# Substitutions in a minibinder against a putative phage metallopeptidase

A lone tryptophan marks the helical side of this binding site, next to a set of strands rich in tyrosine, valine and arginine. The target is a putative phage metallopeptidase domain-containing protein from Desulfurococcaceae, and its partner is a 92-residue minibinder.

Target sequence: MRYERAPDVCRAAEVLVDALGLDYIDVSRVYCVRSWGSRGRAYARIYGTPGAWAAALGYNPGYVIEVVSEKFDPLPLEEKVKVVIHELLHIPRTFSGGLRAHGPLVNGRRVAALYRRVRGDARVMGILREALDGGPQE

Starting binder: MKNDSDSSFKFDPKLEKQIEKILRKTIDDGKESFELLKKLKKKNPKVSIEDFHLTVFIVFIKLIEEDKEQSEAYKKLQRKFGFYANFDDDDQ

Folding the sequences together gives this model.
């Protein structure tokens, strides 16, 4: 398995946090990676760093979003945006390094509803397209 | 992206190997894992605490995915470090 930083995913997360008013998310403590060679079914994963061991190592709680390149990168823009929204919904208001389980606040219906709000903003969608569907164009 | 054609940030393979050796040696003793990782971080003062933790994170994922016999033991150790399995694989 191979990993790289995924600045495109983190740019998208930053834009979505702002557009969706998820103001409890400190984007400076959200990290993003891209993986190759994963054997799981997931398009993406989110990880938190709760607990005494984070404190013992002297850092603040944060989150890591992983996108699985083989599964995420071929997705159309709409689906990529929905995947990132889904991972962000796992981050609780406490921003404590813990994760919200699937349920009333983390599900496909809610992801679709939030995406519809974002889709209605052409400026936001343009930024997301630029971040997720390509790097610099020249 | 004038300075980023081949310049995607890549994790340090030397540090990854050092972390892997620690986690393999101490898979059943999370306290010893922490102590050895703290010593390794001190020997690498130019690596930020955040970058060091990301490197530990990716080594855990590699071990969980690549070592099927010990995968559950690595997941258990990972949870002691506060890294949590993603919910997309655990979507129940």
């Amino acid at each position: 398995m191979r990993y790289e930083r995924a600045p495109d995913v983190c740019r998208a997360a930053e834009v979505l946090v702002d557009a969706l008013g998820l103001d409890y998310i400190d984007v400076s403590r959200v990290y993003c990676v891209r993986s190759w060679g994963s054997r799981g079914r997931a398009y993406a994963r989110i990880y938190g760093t709760p607990g005494a061991w984070a404190a013992a190592l002297g850092y603040n709680p944060g989150y890591v979003i992983e996108v699985v390149s083989e599964k995420f990168d071929p997705l159309p823009l709409e689906e990529k945006v929905k995947v990132v929204i889904h991972e962000l919904l796992h981050i609780p208001r406490t921003f404590s390094g813990g994760l919200r389980a699937h349920g009333p606040l983390v599900n496909g219906r809610r992801v679709a509803a939030l995406y519809r709000r974002v889709r209605g903003d052409a400026r936001v969608m343009g930024i997301l397209r630029e971040a997720l569907d390509g790097g610099p164009q020249e | 992206m004038k300075n980023d054609s081949d310049s995607s940030f890549k994790f340090d393979p030397k540090l990854e190997k050092q972390i892997e050796k620690i986690l393999r040696k101490t898979i059943d003793d999370g306290k010893e894992s922490f102590e050895l990782l703290k010593k390794l971080k001190k020997k690498n003062p130019k690596v930020s605490i955040e970058d060091f933790h990301l490197t530990v994170f990716i080594v855990f994922i590699k071990l969980i995915e690549e070592d099927k016999e010990q995968s559950e033991a690595y997941k258990k150790l990972q949870r002691k470090f506060g890294f949590y399995a993603n919910f997309d694989d655990d979507d129940q």

Every structure and outcome here is computed, so the verdicts reflect predictions rather than measured affinities. Each round alters the current lead, the best binder so far, and substituted positions always belong to the binder.

## Round 1: Position 54

L to Q at position 54 versus the starting design: the predicted advantage goes to the start. The leucine, on helix 4, rests against target R5, Y31 and V64. Glutamine yields no reliable pose, so I can only infer that a polar amide suits this largely greasy patch poorly.

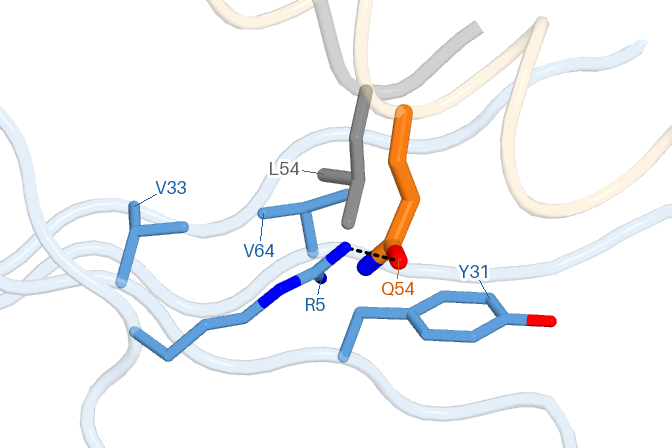
L to Q at position 54, with the old side chain gray, the new one orange, and target R5, Y31, V33 and V64 blue. Dashes in these pictures mark polar contacts in a single prediction; a bond that most other predictions lack is treated as absent in the text.

## Round 2: Positions 87 and 88

Together, F to Y at position 87 and D to L at position 88 leave predicted binding about as it is. In this loop, Y87 reaches target A42 where phenylalanine had no steady partner, while L88 trades a hydrogen bond to target H86 for contact with V83. Gains and losses may cancel, and neither substitution is kept.

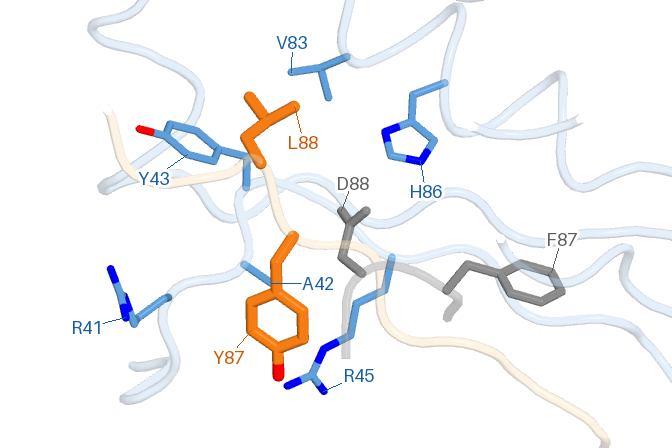
F to Y at position 87 and D to L at position 88, with the old binder overlaid on the new pose near target A42, V83 and H86.

## Round 3: Position 61

I to R at position 61 makes predicted binding far stronger. This helix 4 residue still lies against target Y3 and Y47, and now hydrogen-bonds to Y47. It also approaches the like charge of target R45, which loses its salt bridge to binder E65. Presumably the longer, unbranched chain fits the tyrosines well enough to outweigh that. R61 is carried forward.

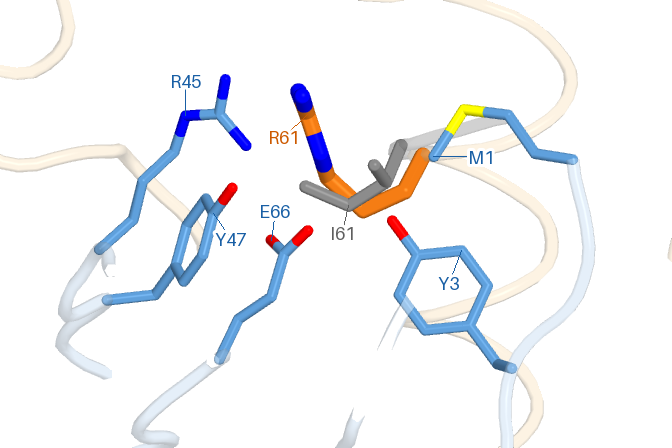
I to R at position 61, among target Y3, R45, Y47 and E66.

## Round 4: Position 61

R to W at position 61 versus the current lead: a large predicted advantage to the lead. Tryptophan keeps both tyrosine contacts and a hydrogen bond to target Y47, but the pose shifts and binder K62 leaves target M1 and Y3. I suspect the rigid ring system is hard to accommodate.

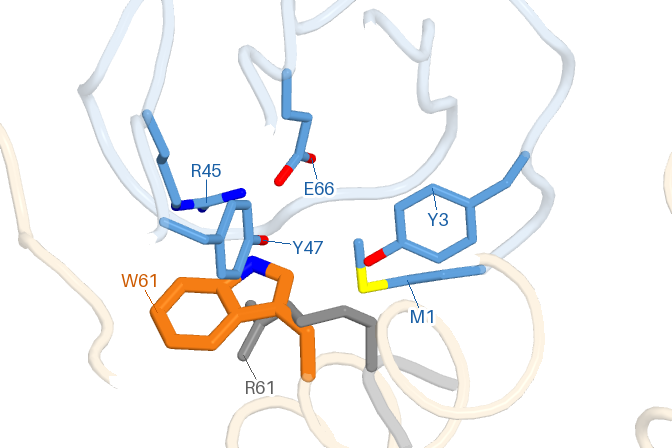
R to W at position 61, beside target M1, Y3, R45 and Y47.

## Round 5: Position 61

What R to M at position 61 does to modelled binding is very little. Methionine touches target Y3 and Y47 with neither the hydrogen bond nor the charge conflict with target R45. This suggests that a long, flexible chain matters more here than a positive tip. The lead keeps arginine.

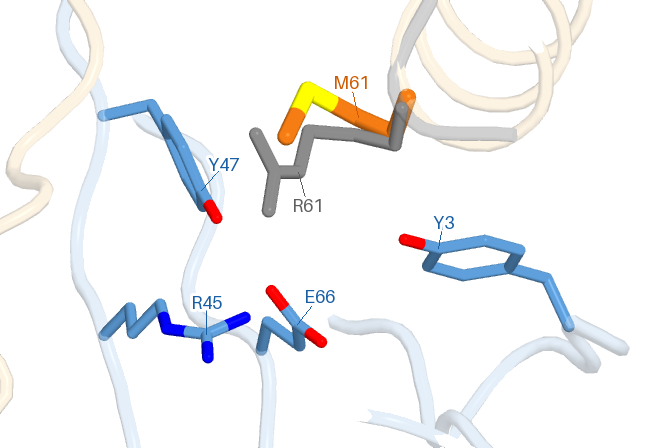
R to M at position 61, with target Y3, R45, Y47 and E66.

## Round 6: Position 50

E to K at position 50 makes no real difference to predicted binding. Either side chain leans from helix 4 onto target Y31, probably through its aliphatic stem, which would explain why reversing the charge is tolerated. E50 stays.

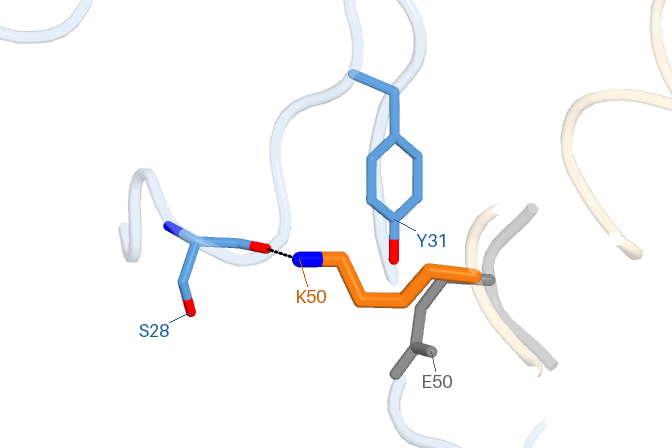
E to K at position 50, near target S28 and Y31.

## Round 7: Position 11

F to R at position 11 versus the current lead: the prediction favors the lead by a wide margin. From its loop, F11 nestles against target Y3, E4, R5 and V33. The arginine variant cannot be placed with confidence, but losing a hydrophobic ring and bringing positive charge toward target R5 are both plausible costs.

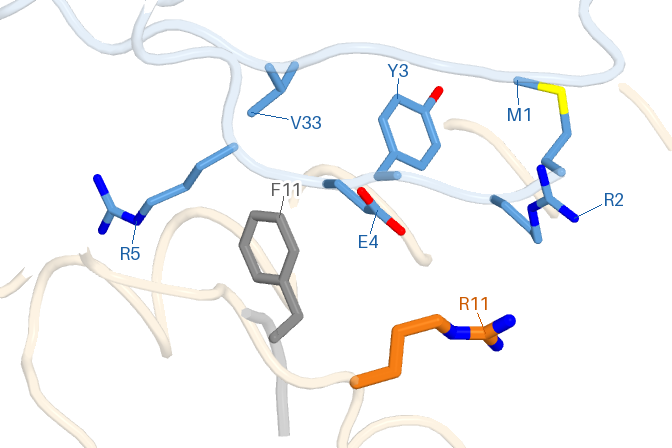
F to R at position 11, with target Y3, E4, R5 and V33.

## Round 8: Positions 49 and 61

Combining I to V at position 49 with R to M at position 61 leaves computed binding essentially unchanged. The smaller valine on helix 4 still reaches target Y59, and methionine again covers target Y3 and Y47 without a hydrogen bond. The important packing apparently survives, and neither substitution is adopted.

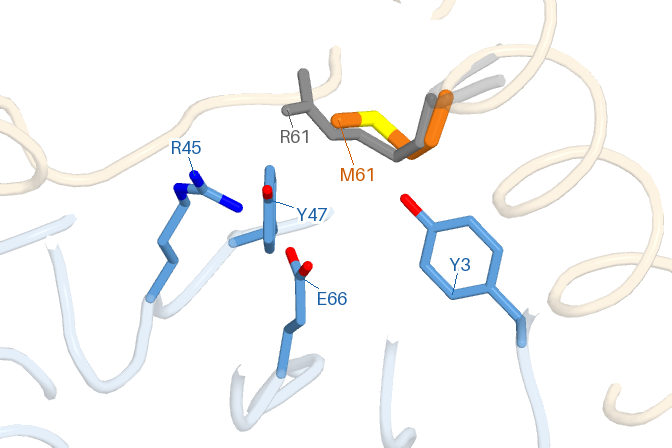
R to M at position 61, alongside target Y3, R45 and Y47.

## Round 9: Positions 78 and 84

Q to F at position 78 with Y to K at position 84 makes predicted binding stronger. On helix 5, F78 meets target Y47, where glutamine made no lasting contact. In the following loop, Y84 touched target P50, whereas K84 lies along target G48 and L99 and forms a backbone hydrogen bond with G48. The added aromatic packing or the reseated loop could be responsible, and both substitutions go forward.

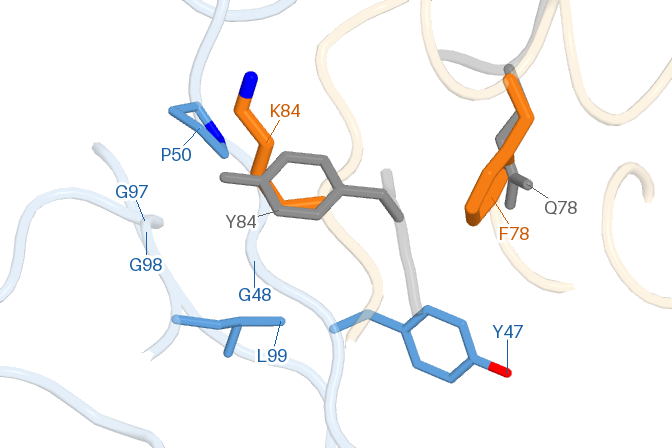
Q to F at position 78 and Y to K at position 84, with target Y47, G48, P50 and L99.

## Round 10: Positions 11 and 66

F to I at position 11 plus E to D at position 66, versus the current lead: a large predicted advantage to the lead. Isoleucine retains only target R5, giving up Y3, E4 and V33. On helix 4, D66 preserves the packing and hydrogen bond to target M1. The missing ring is the likelier cause, though the pair does not isolate it.

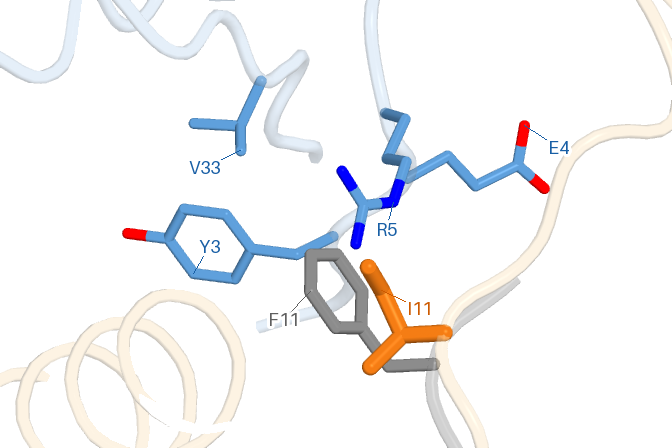
F to I at position 11, beside target Y3, E4, R5 and V33.

## Round 11: Position 84

What K to D at position 84 does to predicted binding is weaken it. The backbone bond to target G48 and contact with L99 persist, but packing against G48 goes, as does the hydrogen bond from binder H53 to target Y59. A short carboxylate may be a poorer neighbor for target L99 than lysine's long stem. K84 remains.

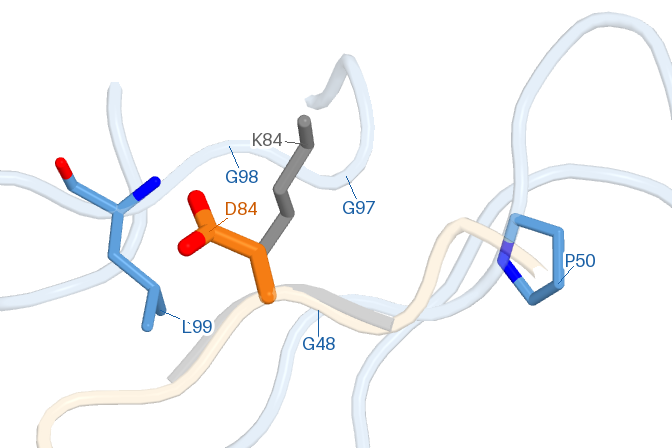
K to D at position 84, near target G48, P50 and L99.

## Round 12: Position 61

R to W at position 61, now alongside F78 and K84, makes modelled binding far weaker. Tryptophan keeps the tyrosine contacts and hydrogen bond but lacks the salt bridge that arginine makes to target E66 in this lead. Binder F78 also parts from target Y47, consistent with a bulky ring disturbing its neighbors.

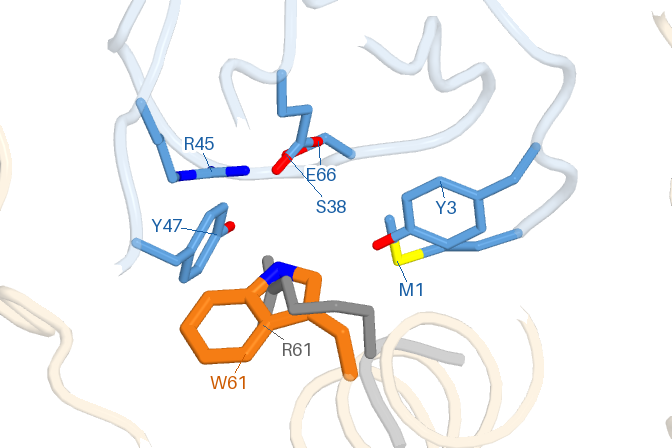
R to W at position 61, among target Y3, S38, Y47 and E66.

## Round 13: Position 61

R to F at position 61 versus the current lead: the lead is predicted to be far ahead. Phenylalanine touches target Y3 and Y47 but bonds to neither Y47 nor target E66. Since methionine tied in an earlier lead without polar contacts, ring shape seems the better explanation.

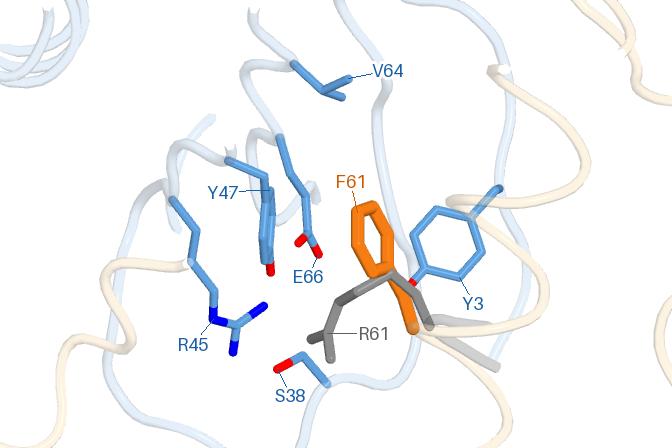
R to F at position 61, with target Y3, Y47, V64 and E66.

## Round 14: Position 57

The effect of F to Y at position 57 is to weaken predicted binding. The helix 4 ring stays against target Y47 and V64, and the tyrosine gains a hydrogen bond to target E66. That bond may not repay the cost of stripping water from the hydroxyl, though the contacts alone do not settle it. F57 is retained.

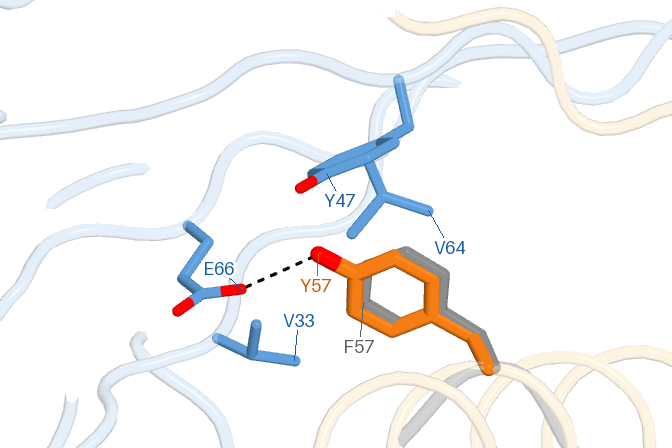
F to Y at position 57, beside target V33, Y47, V64 and E66.

## Round 15: Position 53

H to M at position 53 makes computed binding stronger. The histidine, on helix 4, touches target T49, W53 and Y59 and hydrogen-bonds to Y59. Methionine gives up that bond and target W53, keeps the other packing and reaches target Y31. A pliable nonpolar chain probably fits better between these tyrosines, and M53 joins the lead.

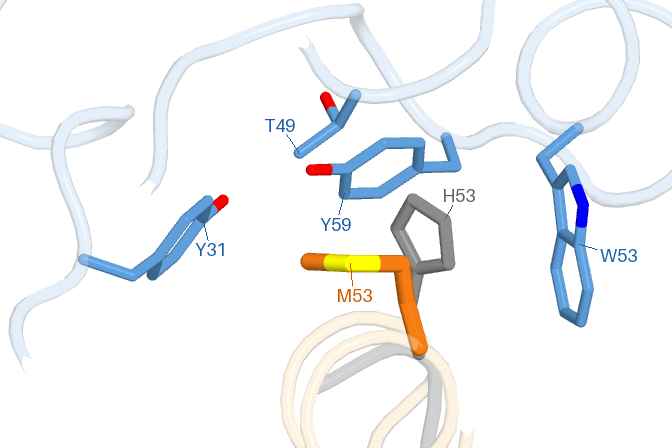
H to M at position 53, among target Y31, T49, W53 and Y59.

## Round 16: Position 89

D to V at position 89 versus the current lead: a predicted tie. The loop aspartate forms a salt bridge with target R45, while valine only grazes target H102. That bridge comes and goes in other rounds, so it probably contributes little. D89 stays.

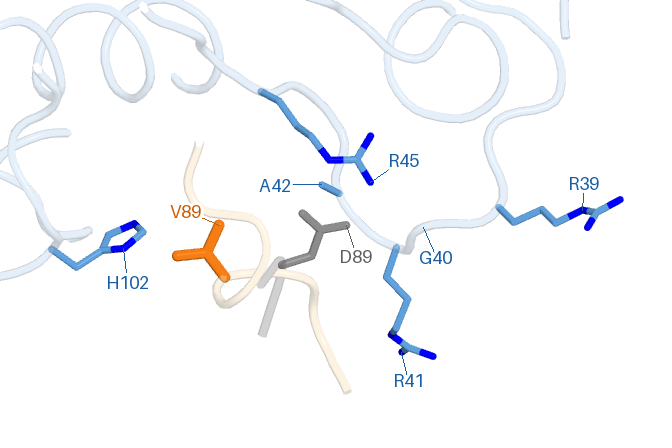
D to V at position 89, near target R41, R45 and H102.

## Round 17: Positions 65 and 84

Together, E to Y at position 65 and K to Y at position 84 weaken predicted binding. On helix 4, E65 forms salt bridges with target R39 and R45 and a hydrogen bond to S38. Tyrosine loses these, although it bonds to the backbone of target G37 and R39. Y84 keeps lysine's contacts, so I suspect the lost negative charge, but the effects cannot be separated. Neither is kept.

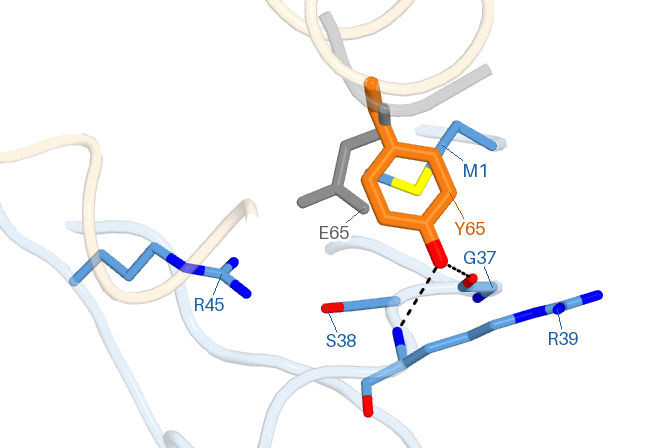
E to Y at position 65, with target G37, S38, R39 and R45.

## The best design and what the target favors

The best design is the lead from round 15, carrying M53, R61, F78 and K84. It has a confidently modelled interface and is predicted to bind far better than the start.

Final binder: MKNDSDSSFKFDPKLEKQIEKILRKTIDDGKESFELLKKLKKKNPKVSIEDFMLTVFIVFRKLIEEDKEQSEAYKKLFRKFGFKANFDDDDQ

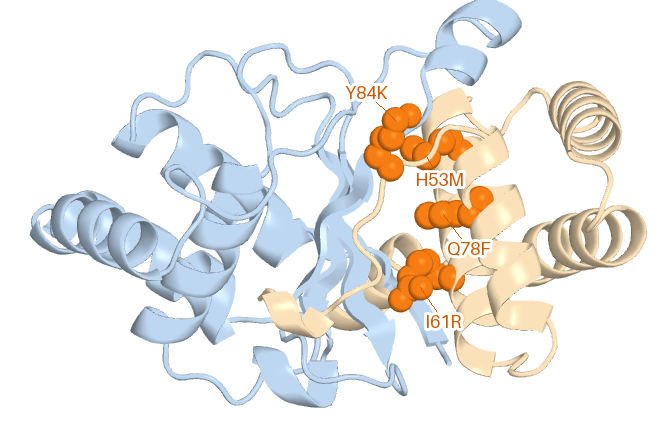
The whole final complex, with the target pale blue, the binder pale orange and the side chains that differ from the start as orange spheres.

The predictions favor a largely nonpolar face on binder helix 4: methionine at position 53 between target Y31 and Y59, leucine at 54 against target Y31 and V64, and phenylalanine at 57 against target Y47 and V64. Position 61 does best with a long, flexible chain, arginine or methionine, across target Y3 and Y47. Binder F34, I49, F52, V56 and F81 surround target W53, although that cluster is mostly untested.

Around this core, the models favor phenylalanine at position 11 against the target's first strand, and lysine over aspartate at 84. Phenylalanine at 78 and glutamate at 65, the latter facing target R39 and R45, have support only from paired substitutions. Positions 49, 50 and 87 to 89 tolerate the changes tried.

The predictions argue against aromatic rings or isoleucine at position 61, removing the ring at 11, and adding polar groups at 54 or 57. On this surface, they generally reward a side chain of suitable shape more than an extra hydrogen bond.